Scientist: The target is a methyltransferase from Methanothermobacter, with this sequence: MWRIIFKCMSARCPVCGEDLPAYRGGVDIYGPCDGCIDPHLSKFRPVKGVSGSVLRFCKCGRRHLDAVMAHVAGIMIREGCVPEDARLRDIGAPLITPALPLESAPFLPERSLVILSPHVDKGTAETIMEDVPEVKGVLRGDMRTVPGMMDSGTRPHVYELLAGCDMRCDIIETPSGALSIYRRQSRLHIEFSSGKNLKIQTAAREILSLRPENVLDATCGPGTLGIFSLMAGARNVVFNDIWREACEMTRLNLRVNGFHEGFRVYNRDIRELPDLIDERFELCIVDPFPGVDPREFIDAAKRLAENTLLIR

The starting minibinder is: MAGLSPEERKELKRKIHEETLEILEETSQALSDLATLAAIDGDEEAFKEAMDLWKDNHSFYQMVDFNPPI

Colleague: All the structures and outcomes here are computed predictions, untested by experiment.

Scientist: Does the p.Lys55Trp/p.Phe66Arg/p.Pro69Met mutant enhance binding to the target?

Colleague: No, it is predicted to reduce binding. In the parent, Lys55 forms a salt bridge with target Asp151, Phe66 rests against target Pro94 and Leu95, and Pro69 shares a backbone hydrogen bond with target Ala105. The mutant cannot be placed reliably, so its contacts are unknown. Putting charged arginine on a hydrophobic patch may be costly, but any of the edits could be responsible. The parent stays.

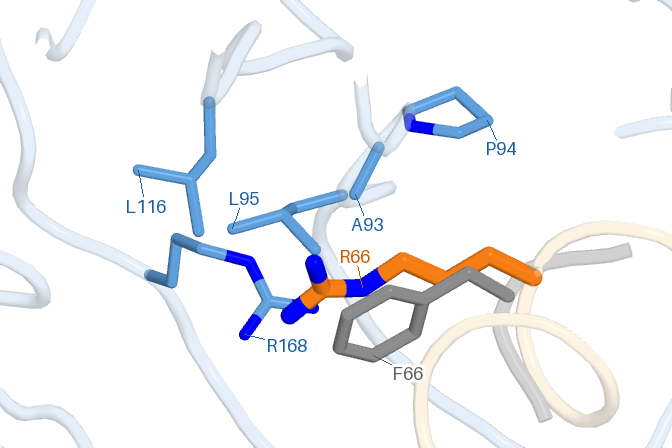
The p.Phe66Arg edit is laid onto the parent's pose near target Pro94, Leu95 and Arg168, with the old side chain gray, the new one orange and target residues blue. These views use one predicted model apiece and draw its polar contacts as dashes; only those that persist from model to model count as bonds in the text.

Scientist: True or false: with p.Arg14Lys, the binder no longer binds as well as the parent.

Colleague: False; it is expected to bind about as well. Arg14, in the binder's first helix, lies against target Glu103, and lysine makes a salt bridge with the same residue. Either positive side chain seems to suit that acidic neighbour. The edit is not kept.

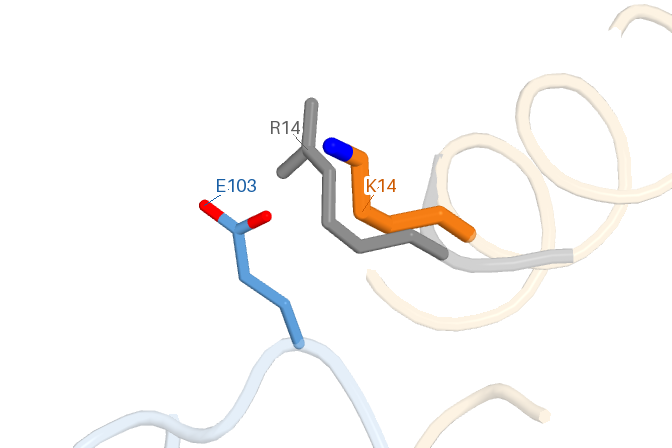
The p.Arg14Lys edit is shown beside target Glu103.

Scientist: Rate p.Glu22Asn as positive, negative or null for affinity.

Colleague: Most likely null, as modelled. This first-helix position loses its salt bridge with target Lys196, which asparagine only grazes. The binder shifts, bringing its Glu25, Ser28 and Tyr61 against target Phe192, while its Asp52 loses a salt bridge with target Arg144. Gains and losses may cancel, and the parent stays.

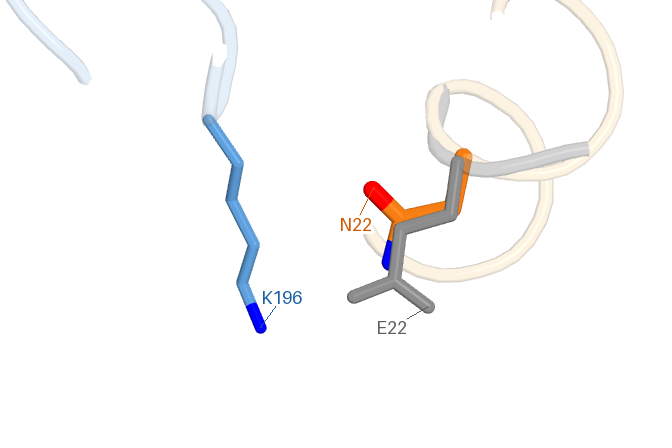
The p.Glu22Asn edit is shown with target Lys196.

Scientist: Does p.Asp65Tyr enhance binding?

Colleague: Yes, predicted binding improves greatly. Asp65, in the binder's second helix, hardly reaches target Ser193 and Ser194. Tyrosine sits against target Phe192 and Ser193 and hydrogen-bonds to the latter's backbone. Binder Tyr61 and Gln62 also gain contact with that phenylalanine. The ring probably supplies a packing surface that the short, charged aspartate lacks. This mutant becomes the parent.

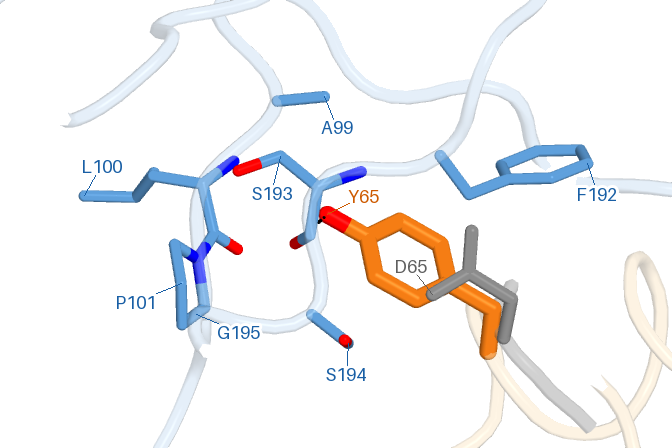
The p.Asp65Tyr edit is shown among target residues including Phe192, Ser193 and Ser194.

Scientist: True or false: p.Ile40Met/p.His58Arg/p.Phe66Gly no longer binds as well as this parent.

Colleague: True, it is predicted to bind less well. Methionine keeps isoleucine's contacts with target Asp293 and Arg295. Arginine trades histidine's contact with target Phe192 for packing against Val146 and hydrogen bonds to Tyr159 and the Thr145 backbone. Glycine gives up phenylalanine's packing against target Pro94, Leu95 and Phe192, and binder Tyr65 loses its hydrogen bond. Removing the ring may leave a gap and loosen the helix, though that edit isn't isolated. None is kept.

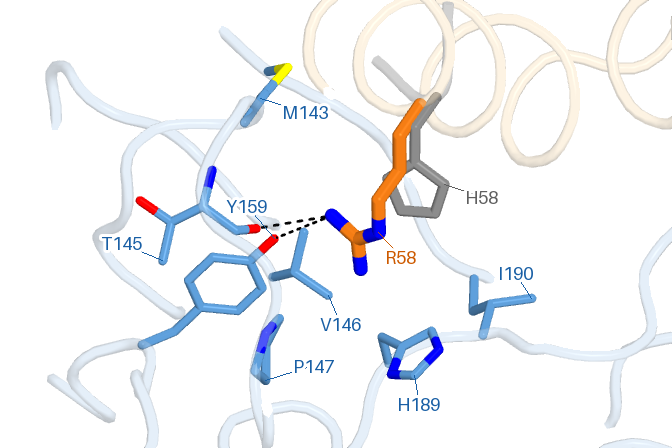
The p.His58Arg edit is shown near target Thr145, Val146 and Tyr159.

Scientist: How would you rate p.Gln62Ile for affinity: positive, negative or null?

Colleague: Positive, most likely, according to the prediction. Gln62, in the binder's second helix, touches target Phe192. Isoleucine retains that contact and adds target Met143 and Ile190. Those neighbours are all hydrophobic, so a branched hydrocarbon plausibly fits better than a polar amide. The edit joins Tyr65 in the parent.

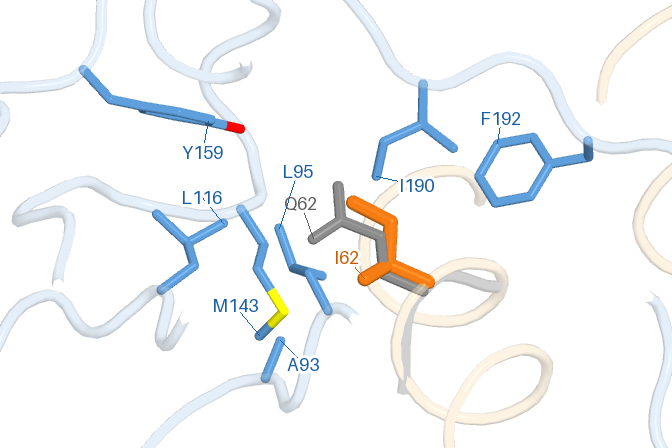
The p.Gln62Ile edit is shown among target residues including Met143, Ile190 and Phe192.

Scientist: Does p.Ser59Ala enhance binding?

Colleague: No, computed binding is essentially unaltered. Serine and alanine both lie against target Met143 and Arg144, suggesting that the hydroxyl adds little at this second-helix position. The parent keeps serine.

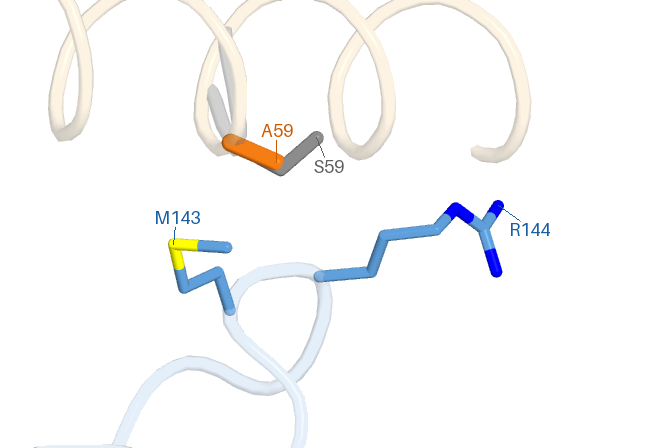
The p.Ser59Ala edit is shown beside target Met143 and Arg144.

Scientist: True or false: with p.Lys55Tyr/p.Tyr65Met/p.Phe66Leu, binding falls short of the parent's.

Colleague: True, predicted binding is far weaker. Tyrosine at binder position 55 touches target Arg144 and Val146 but loses lysine's salt bridge with Asp151. Methionine at 65 still meets target Phe192 and Ser194. Leucine at 66 keeps target Pro94 and Leu95, but exchanges Ile96, Ala99 and Ile190 for Ala93 and Phe192. The lost charge and the two replaced rings could each matter, and their effects can't be separated here. The parent stays.

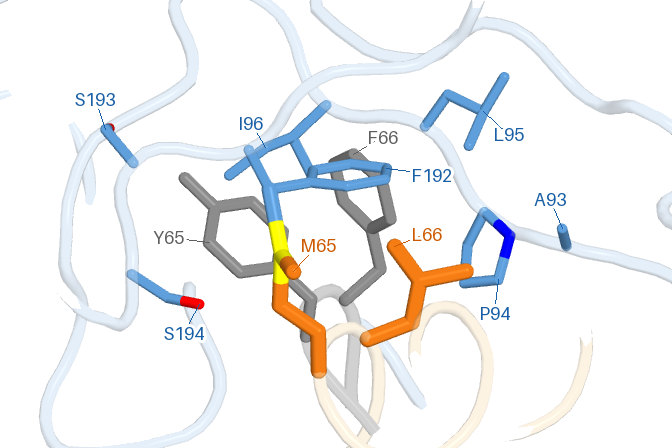
The p.Phe66Leu and p.Tyr65Met edits are shown near target Pro94, Leu95, Phe192 and Ser194.

Scientist: Rate p.Phe47Asn as positive, negative or null.

Colleague: Null is the prediction. Phe47, in the binder's second helix, leans on target Gly291, whereas asparagine hydrogen-bonds to that glycine's backbone. A polar contact apparently can stand in for packing here. The edit is not carried forward.

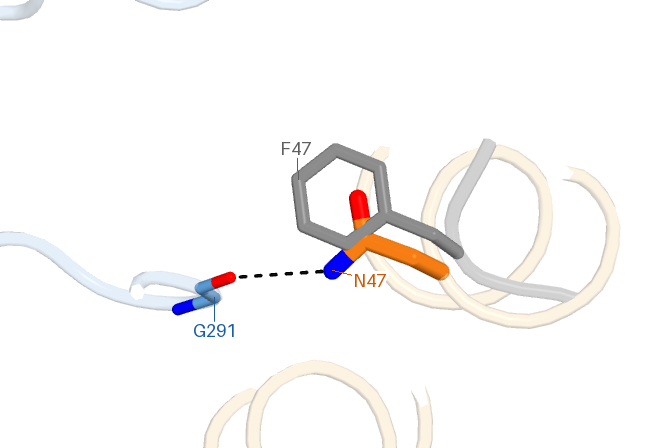
The p.Phe47Asn edit is shown with target Gly291.

Scientist: Does the p.Thr36Val/p.Tyr65Arg/p.Asn67Trp mutant bind more strongly?

Colleague: No, modelled binding is about the same. Valine loses threonine's hydrogen bond to target Gly291 but packs against it and Asp293. Arginine abandons tyrosine's contacts with target Phe192 and Ser194 for a salt bridge with Asp170 and a hydrogen bond to the Glu191 backbone, close to the like charge of Arg168. In the binder's tail, asparagine touches target Lys43; tryptophan adds target Leu65, Met69, Leu88, Arg89 and Pro94, plus a hydrogen bond to Asp66. Those gains may offset losses elsewhere, so a broader footprint need not mean a better design. The parent stays.

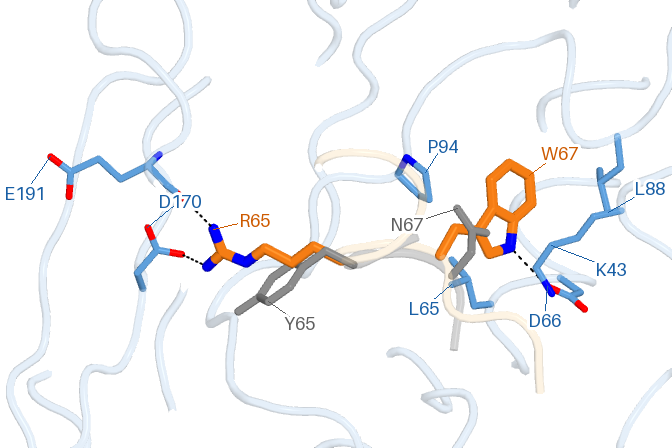
The p.Asn67Trp and p.Tyr65Arg edits are shown near target Lys43, Leu65, Asp66, Asp170 and Glu191.

Scientist: True or false: with p.Ser59Ala/p.Phe60Glu/p.Ile70Asn, the binder no longer binds as well as the parent.

Colleague: False; it is now predicted to bind better. Alanine keeps serine's contacts with target Met143 and Arg144. Binder Phe60 has no consistent partner, while glutamate forms a salt bridge with target Arg89. The binder's terminal Ile70 only brushes target Ser104 and Ala105, while asparagine hydrogen-bonds to target His64, Asp66 and the Leu41 backbone. Binder Pro69 also regains its backbone hydrogen bond with target Ala105. Since p.Ser59Ala alone is neutral, the new polar contacts are the likelier cause, though neither of the other edits is isolated. All three enter the parent.

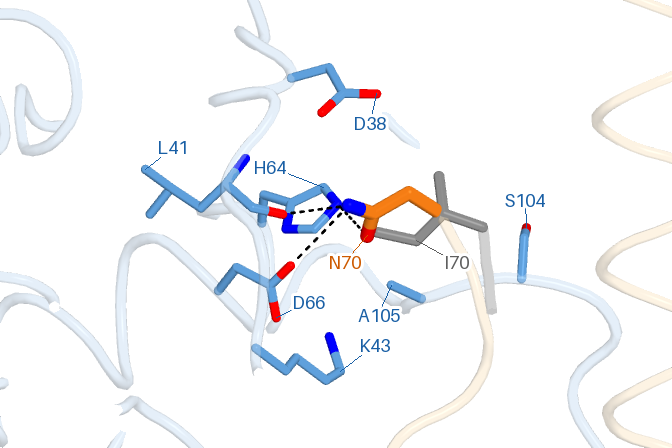
The p.Ile70Asn edit is shown among target residues including Leu41, His64 and Asp66.

Scientist: Is p.Met63Leu positive, negative or null for affinity?

Colleague: Null, most likely, as computed. Met63, in the binder's second helix, contacts target Arg89, Gly92, Ala93 and Met143. Leucine keeps only the last two, which may be enough for a hydrophobic side chain here. Methionine stays.

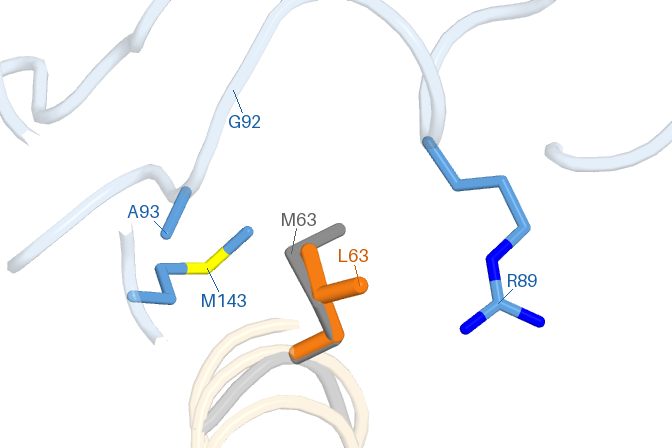
The p.Met63Leu edit is shown with target Arg89, Gly92, Ala93 and Met143.

Scientist: Does p.Asp52Glu enhance binding?

Colleague: No, binding is expected to stay much the same. Both acids form a salt bridge from the second helix to target Arg144, although glutamate lacks aspartate's additional backbone hydrogen bond. The pairing seems to tolerate either length. Aspartate stays.

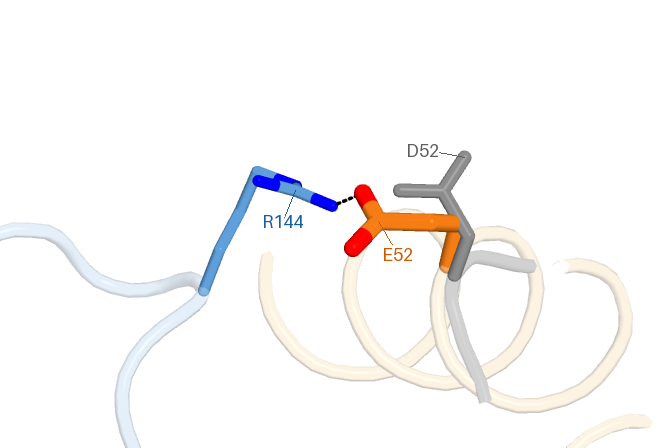
The p.Asp52Glu edit is shown beside target Arg144.

Scientist: True or false: p.Thr36Met binds less well than the parent.

Colleague: False; it is predicted to bind about as well. Thr36, in the binder's first helix, touches target Gly291, and methionine also reaches target Pro294. The contacts don't explain why that extra reach brings no benefit. The edit is not kept.

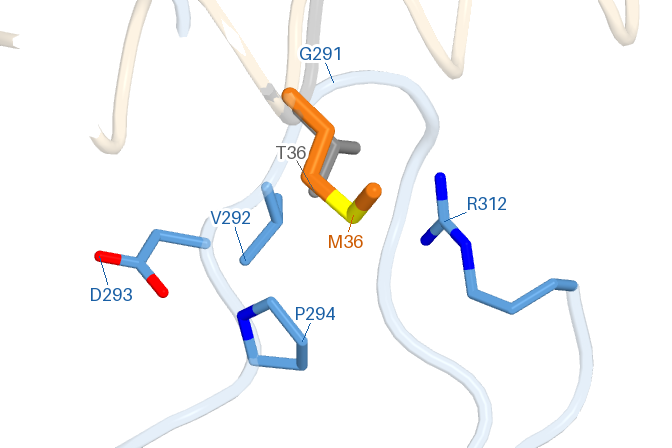
The p.Thr36Met edit is shown near target Gly291 and Pro294.

Scientist: Which design is best overall?

Colleague: The one carrying p.Ser59Ala/p.Phe60Glu/p.Gln62Ile/p.Asp65Tyr/p.Ile70Asn. Its interface is confidently modelled, and it is predicted to bind far better than the start. Its sequence is: MAGLSPEERKELKRKIHEETLEILEETSQALSDLATLAAIDGDEEAFKEAMDLWKDNHAEYIMVYFNPPN

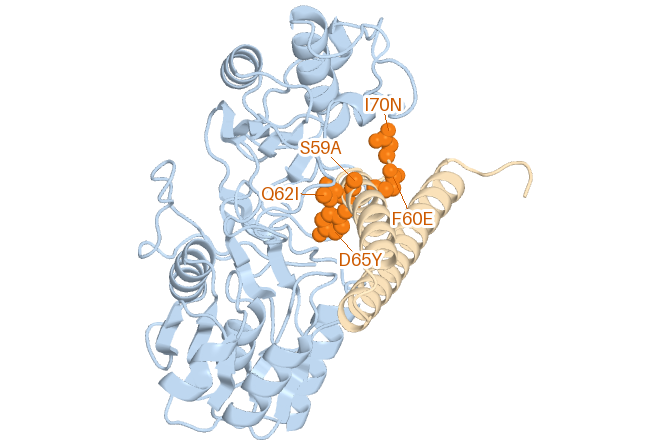
The whole final complex shows the target in pale blue and the binder in pale orange, with side chains that differ from the start as orange spheres.

Scientist: So what does this target want from a binder?

Colleague: The predictions favor hydrophobic packing from the second helix. The clearest cases are tyrosine at binder position 65, against target Phe192 and the Ser193 backbone, and isoleucine at 62, against target Met143, Ile190 and Phe192. Binder Phe66 covers the target patch around Pro94, Leu95 and Ile96. Every mutant replacing it fares worse, though always with other edits present.

Around that core, they favor matched polar partners: binder Glu60 facing target Arg89, binder Asp52 and Asp56 facing target Arg144, and binder Asn70 reaching target His64 and Asp66, although their separate contributions are uncertain. Binder positions 14, 22, 36, 47, 52, 59 and 63 accept the single edits described with little predicted change.

The predictions argue against a short acid at binder position 65 or a polar amide at 62, and suggest caution in replacing binder Phe66 or Lys55. Nor do they reliably reward extra bulk: a side chain's chemistry needs to match the surface it faces.